Substitutions in a minibinder against a HicB-like antitoxin

The target is a HicB-like antitoxin domain protein from the Patescibacteria group. Its site is largely helical, with a stretch of strand alongside, and presents a nonpolar patch of leucine, phenylalanine and methionine side chains among several acidic ones. The binder is an 86-residue miniprotein that meets it with strands and loops. Every structure and outcome described here comes from computation, and none from a binding experiment.

Target sequence: MELNLSYSLPVTIFKEGDAFVAYSPALDLSTAGLSEQDAKRMFEEATQLFFEELAEMGTTESVLTDLGWEKEAGVFQPPMVVQQSMMQVRV

Starting binder: RRPPVYLFLFEDGRAVGNRALDPDARLEIDADGRARLTARASELGLPDDREVTLEGRAAPSSRPDVQVAEFRLRGVLYRAVQRVRN

Predicted starting complex, target first:
């Protein structure tokens, strides 16, 4: 398979009511947990299952390409994180 | 607490959404490979406030401790994935 054994992906954890939500734009994937650590564990599991499903469906390349991943030397790399910041926006 | 049902949504081979369903959701697969997913309609992208059951089929799993089923609704493929232990 054209994947590394592991990736370091950007994950934001925020609070929604009493739940903690982990989200990564690299996968457009979110999970919720009862604590920050629970949300992280759930996210790790969901990510493994997501890639396993792509492999079972034979759609890894098409799905990752749509998410902005690029193949470099035969191996997919996630979108590059250039900056993360808090921005003031007017509503 | 039950292991969550992870839902991955695909349309025309593209990933169009995902979520871990609320703990009340149930994924049941019988010995004949018939599958049922019971969840709140809003979690499936439908009008909210009711519980619905989708009918589908078991799908291959790469792991013996994980069950997988596919459901189709309005052109969207829902792949439901769940660890089968507490």

In the starting model, the binder's first strand lays Y6, F8 and F10 across the target's helical surface, from E45 and A46 through L49 and F50 to L54 and M57. Binder V66 and V81 also touch target L49. Around them, binder R63, R79 and R83 form salt bridges with target E52, E53 and E45, respectively. Each design below is compared with the baseline, the best design up to that point, and every substitution is in the binder.

The first design, V81A, is predicted to be beneficial. The valine, on strand 7, rests against target L49 and E53, and alanine keeps both contacts with less bulk. The pose shifts: binder P4 gains target E45 and A46, Y6 leaves E45 and reaches L29, and F8 loses L49. The smaller side chain probably lets the sheet settle differently against the helix. V81A is carried forward into the baseline.

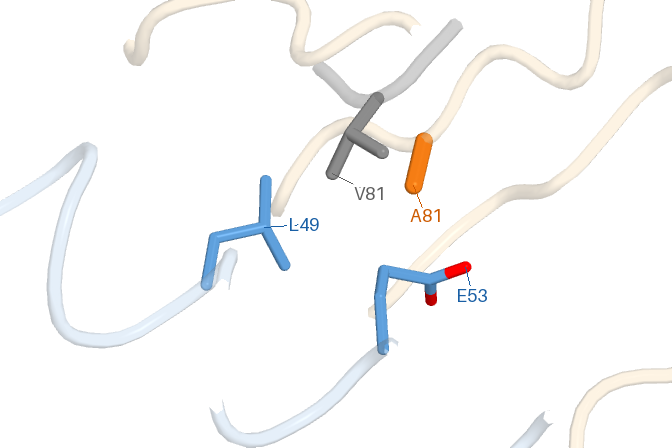
V81A beside target L49 and E53, with the old side chain in gray, the new one in orange and target residues in blue. These views use one predicted model apiece and draw its polar contacts as dashes; the text goes by what most predictions agree on, which may be fewer bonds.

With V66L, the prediction is strongly deleterious. The valine on strand 6 lies against target L49, whereas the leucine variant cannot be placed on the target with confidence. Leucine is longer and lacks the beta branching that suits a strand, so either crowding or a less favorable backbone could be responsible.

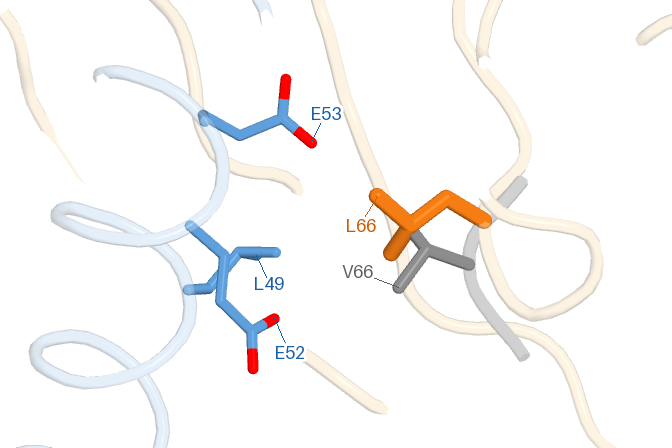
V66L with target L49, E52 and E53.

S62L is also predicted to be highly deleterious. This loop serine hydrogen bonds to target E56 through both its backbone and its side chain. Leucine has no hydroxyl to offer the carboxylate, and no reliable complex emerges, which suggests that the small polar side chain helps anchor the loop.

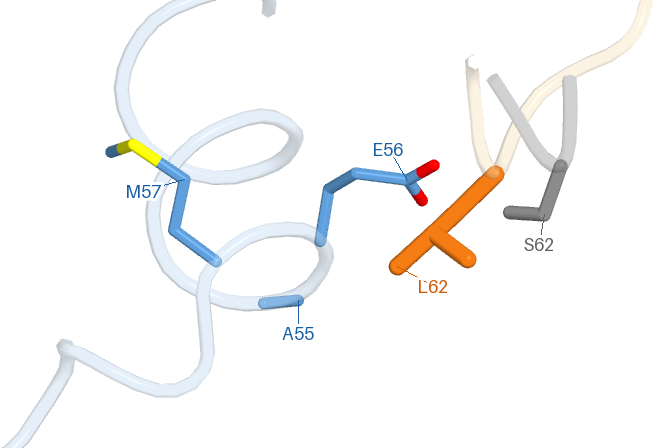
S62L laid onto the earlier design's pose, near target A55, E56 and M57.

Near the N terminus, P4E comes out as strongly deleterious. The loop proline sits against target M42, E45 and A46; with glutamate, the binder's position becomes uncertain. The substitution gives up a rigid nonpolar ring and would bring a negative charge close to E45, and either could hurt.

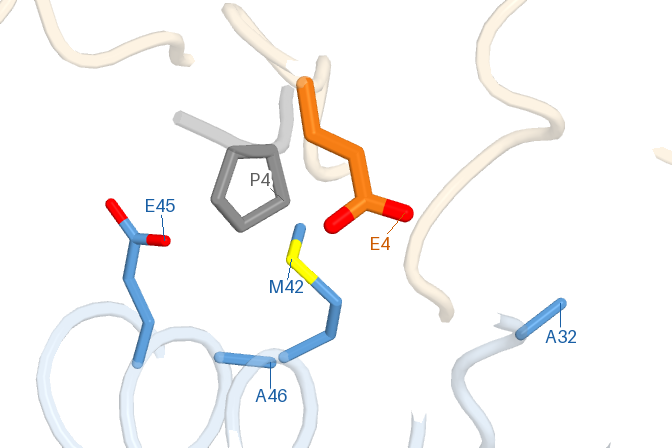
P4E with target A32, M42, E45 and A46.

The charge reversal R83D is predicted to be severely deleterious. In the baseline pose, this strand 7 arginine pairs with target E52, having started out beside E45. Aspartate would replace that attraction with repulsion on an acidic face, a plausible reason why no dependable binding mode is found.

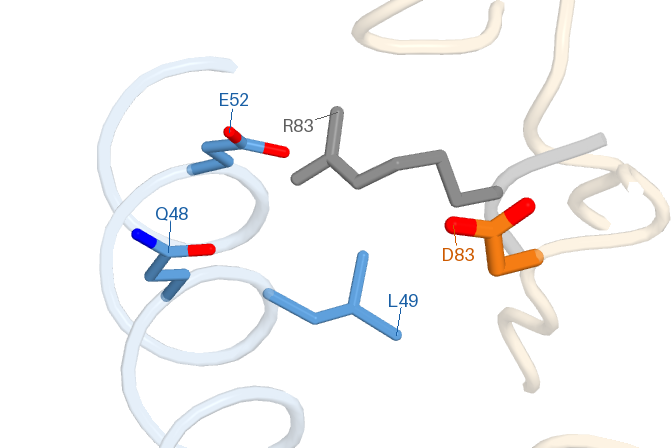
R83D with target Q48, L49 and E52.

For A20R, the predicted effect is again very deleterious. The alanine on strand 2 only grazes target L29, S30, T31 and A46, and the arginine variant yields no trustworthy pose. Light contact need not mean spare room: a long, charged side chain may simply not fit between the target's strand and helix.

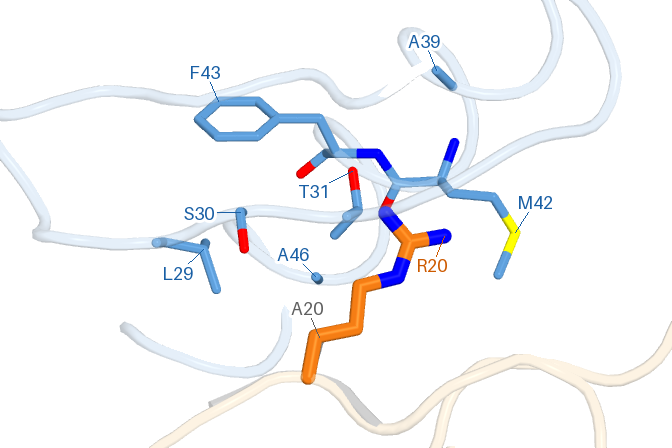
A20R laid onto the earlier design's pose, among target L29, S30, T31, M42, F43 and A46.

A81S adds only a hydroxyl, yet is predicted to be strongly deleterious. The alanine methyl touches target L49 and E53, and with serine the model no longer settles on a convincing complex. A hydroxyl is costly to bury without a good hydrogen bond, so I infer that this position needs to be nonpolar as well as small.

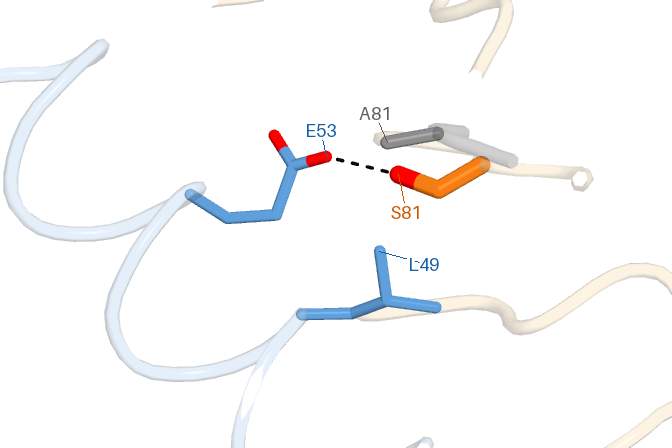
A81S with target L49 and E53.

P4R is predicted to be highly deleterious. Arginine might in principle pair with nearby target acids, but the proline's fit against target M42, E45 and A46 gives way to an unresolved pose. Since both charges fare badly here, the likelier explanation is loss of the compact ring, or of its restraint on the backbone.

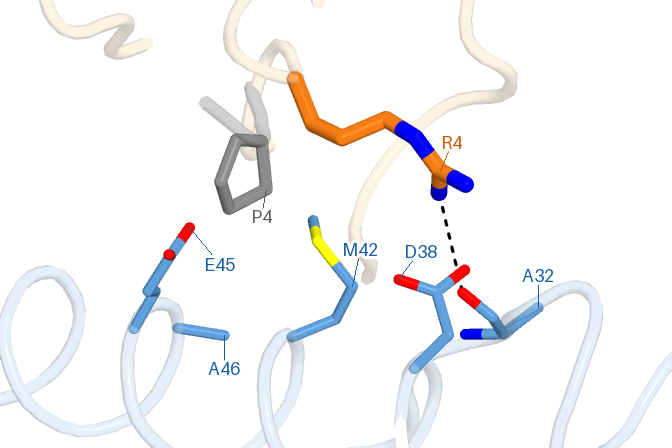
P4R with target A32, D38, M42, E45 and A46.

On strand 1, F8T is predicted to be strongly beneficial. The phenylalanine touches target F50, E53, L54 and M57, while threonine makes no consistent target contact in this model. Binder Y6 gains E53, and A81 loses L49. The contacts alone do not explain so large a gain; the ring may have been crowding the interface, and beta-branched threonine is well suited to a strand. The baseline becomes V81A/F8T.

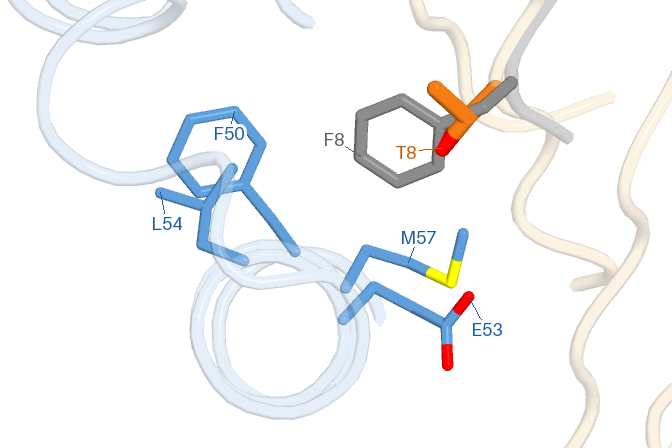
F8T with target F50, E53, L54 and M57.

The prediction for S62P is severely deleterious. Proline has neither a hydroxyl nor a backbone NH, and the serine's hydrogen bonds to target E56 are replaced by glancing contact with E52, E53 and E56. Neighboring binder R63 also stops lying against E56. Together with the leucine result, this points to hydrogen bonding as the job of position 62.

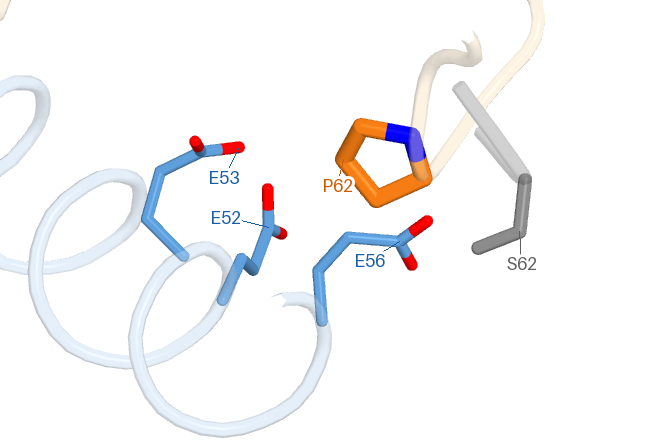
S62P with target E52, E53 and E56.

A15L, on strand 2, is predicted to be strongly deleterious. Alanine only brushes target V63, and leucine does no more, so the added bulk buys no real packing. The contacts do not account for the size of the penalty, which might arise within the binder itself.

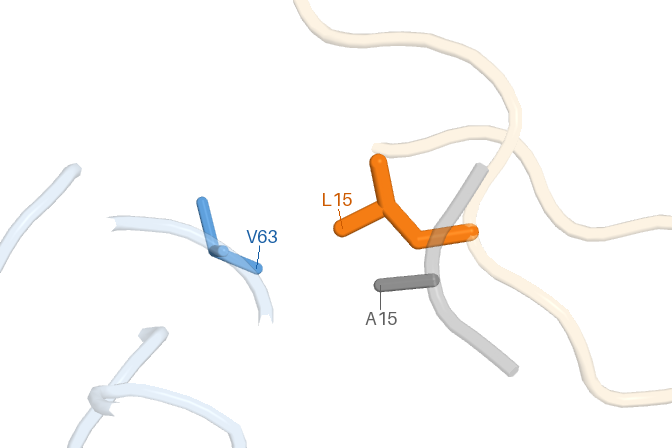
A15L beside target V63.

R83I registers as deleterious in the prediction. Isoleucine trades the salt bridge to target E52 for packing against E45 and L49. Binder R79 gains packing with E53, but R63 loses its E53 salt bridge and its packing with E56, and N18 leaves F50. Taken with R83D, this suggests that a positive charge serves the position better than either an acid or a hydrophobe.

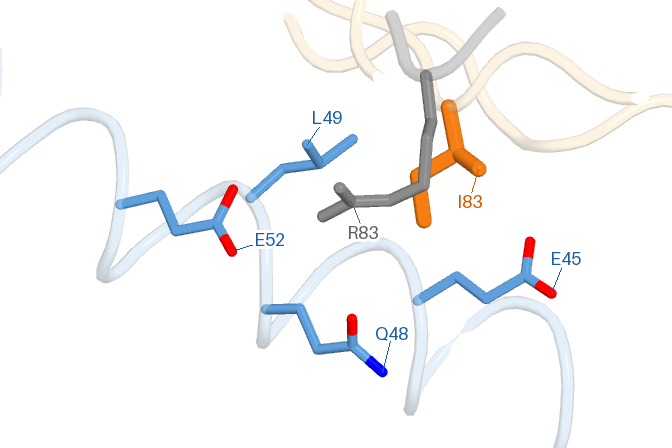
R83I with target E45, Q48, L49 and E52.

A20I is likewise predicted to be deleterious. Isoleucine makes real contact with target T31 and A46, which alanine only skims, but binder Y6 loses L29 and N18 loses F50. The larger side chain may prop the surfaces apart, consistent with the limited room inferred from arginine.

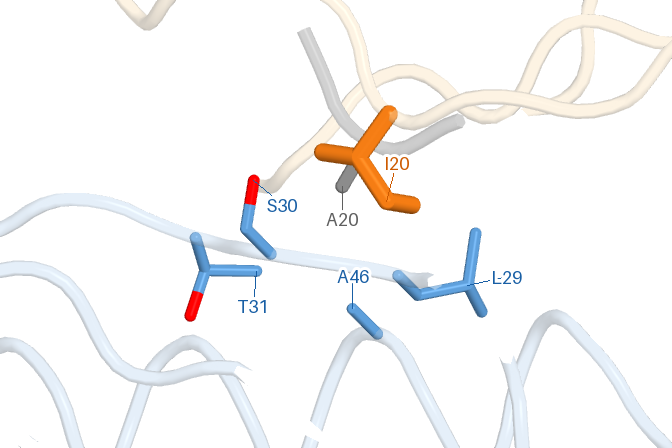
A20I with target L29, S30, T31 and A46.

For Y6L, the predicted effect is beneficial. The strand 1 tyrosine spreads over target L29, L49, F50 and E53, whereas leucine confines itself to L49 and F50. Binder A81 regains L49, although R63 loses its packing against E52. A compact aliphatic side chain seems to fit this nonpolar pair better than a long ring with a polar tip. The baseline is now V81A/F8T/Y6L.

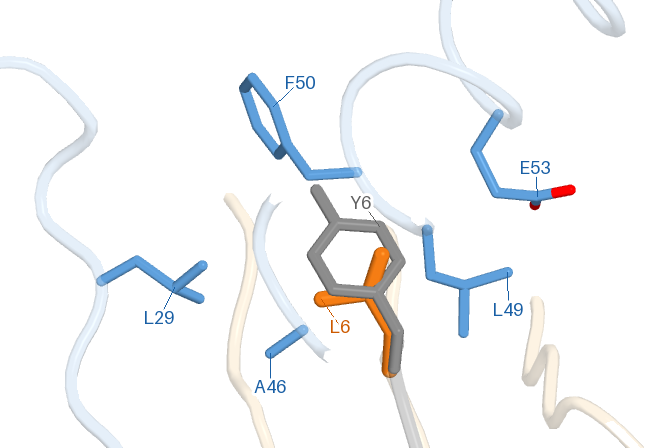
Y6L with target L29, A46, L49, F50 and E53.

R14K is predicted to be essentially neutral. On strand 2, lysine preserves the arginine's salt bridge to target D66, so either cation appears adequate. Elsewhere, binder R1 loses its contacts with target D38 and M42 at little apparent cost. With no clear gain, the baseline keeps arginine.

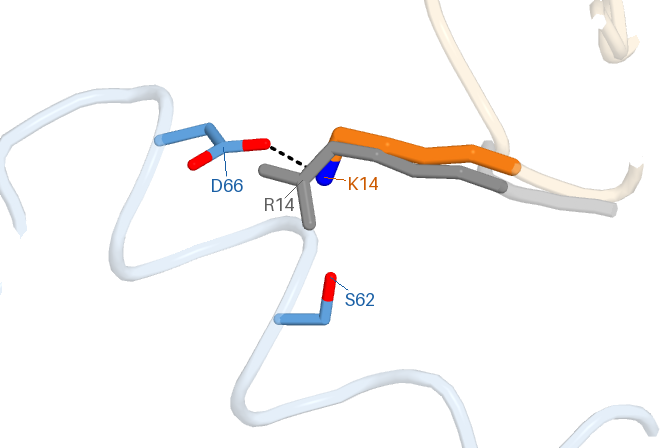
R14K with target S62 and D66.

The same exchange on strand 7, R79K, is predicted to be strongly deleterious. Arginine both bridges to target E53 and lies against M57; lysine keeps only the M57 contact. Binder L6 picks up E53, and R1 loses a salt bridge with E45. Charge alone is apparently insufficient here, perhaps because engaging E53 takes the reach and broad hydrogen-bonding surface of a guanidinium group.

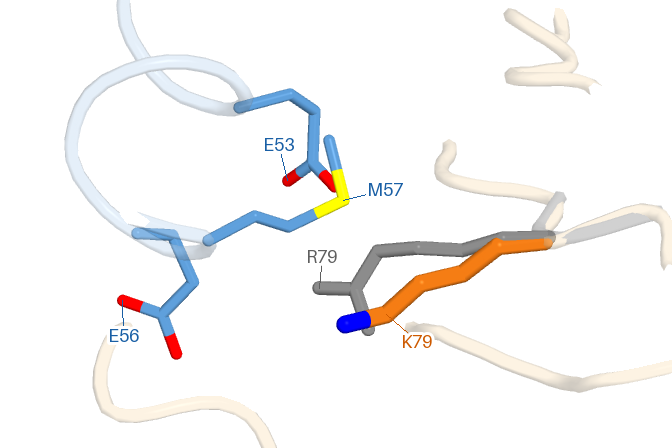
R79K with target E53, E56 and M57.

A81G comes out as highly deleterious. Without the methyl group, the residue scarcely meets target L49 and E53, and new contacts from binder L6 to E53 and R63 to E52 do not compensate. Glycine also tends to destabilize strands. The preference looks narrow: valine is apparently too large, serine too polar and glycine too small.

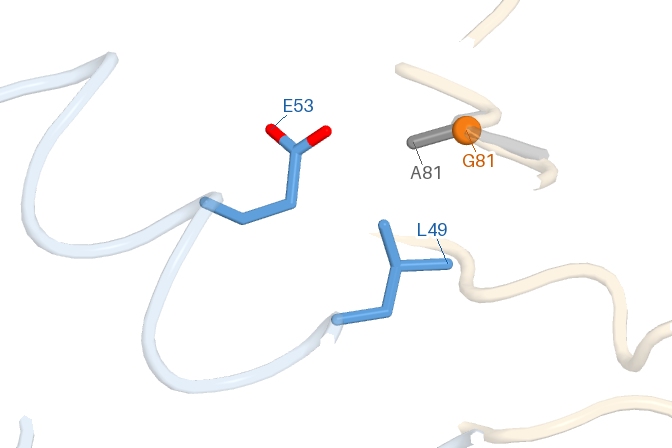
A81G with target L49 and E53.

L6M is predicted to be deleterious. Methionine retains the leucine's contacts with target L49 and F50 and extends to L29 and A46. As with tyrosine, the wider reach accompanies a poorer result. Leucine's compact, branched shape may simply fit better, and methionine's flexibility could add a cost of its own.

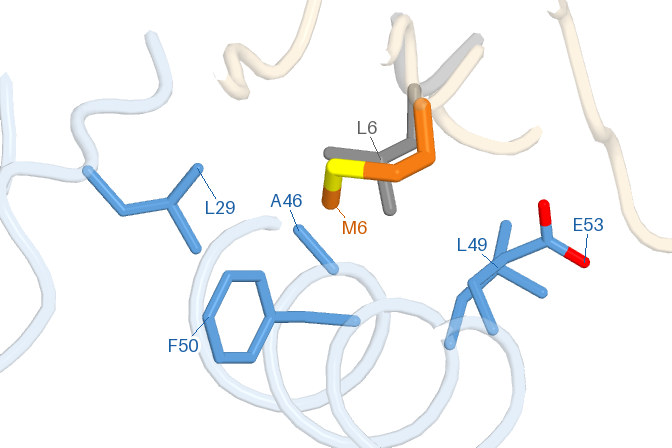
L6M with target L29, A46, L49, F50 and E53.

The prediction for N18K is deleterious as well. The strand 2 asparagine rests against target F50, and lysine keeps that contact while reaching target V63. Binder L6 gains E53, but R14 loses its salt bridge to target D66. The lysine finds no acidic partner among these nonpolar residues, and its charge may disturb the nearby R14.

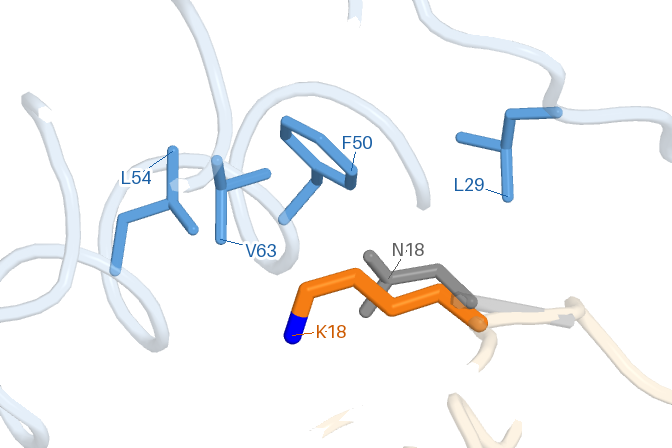
N18K with target L29, F50, L54 and V63.

The best design overall is Y6L/F8T/V81A, predicted to be a large improvement on the start, with a confidently modelled interface. All three retained substitutions make a side chain smaller.

Final binder: RRPPVLLTLFEDGRAVGNRALDPDARLEIDADGRARLTARASELGLPDDREVTLEGRAAPSSRPDVQVAEFRLRGVLYRAAQRVRN

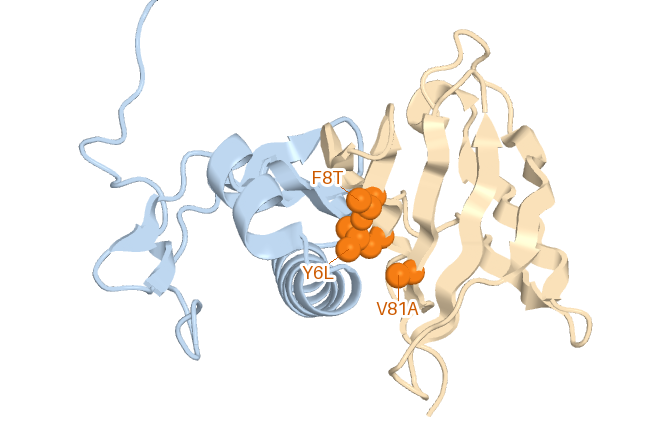
The whole final complex, with the target in pale blue, the binder in pale orange and the side chains that differ from the start as orange spheres.

The predictions favor a close, uncrowded fit over target L49 and F50. On the binder, that means leucine at 6, valine at 66 and alanine at 81, with asparagine at 18 beside F50. Position 8 does better with threonine than phenylalanine, and in the final model T8 joins F10 against target M57. Proline at 4 covers target M42, E45 and A46, while positions 15 and 20 are best left as alanine among the residues tried.

Around that patch, the predictions favor complementing the target's acids. Binder R79 pairs with E53, R83 with E52, and R63 with E52, E53 and E56, while S62 hydrogen bonds to E56. Either arginine or lysine at 14 serves target D66. Binder R1 reaches D38 and E45, although it and R63 were never substituted. The things to avoid are extra bulk at the snug positions, charge at 4, lysine at 18 or 79, serine or glycine at 81, and loss of the hydrogen bonds at 62 or the positive charge at 83. On this surface, a side chain that touches more of the target is often predicted to do worse than a smaller one that fits.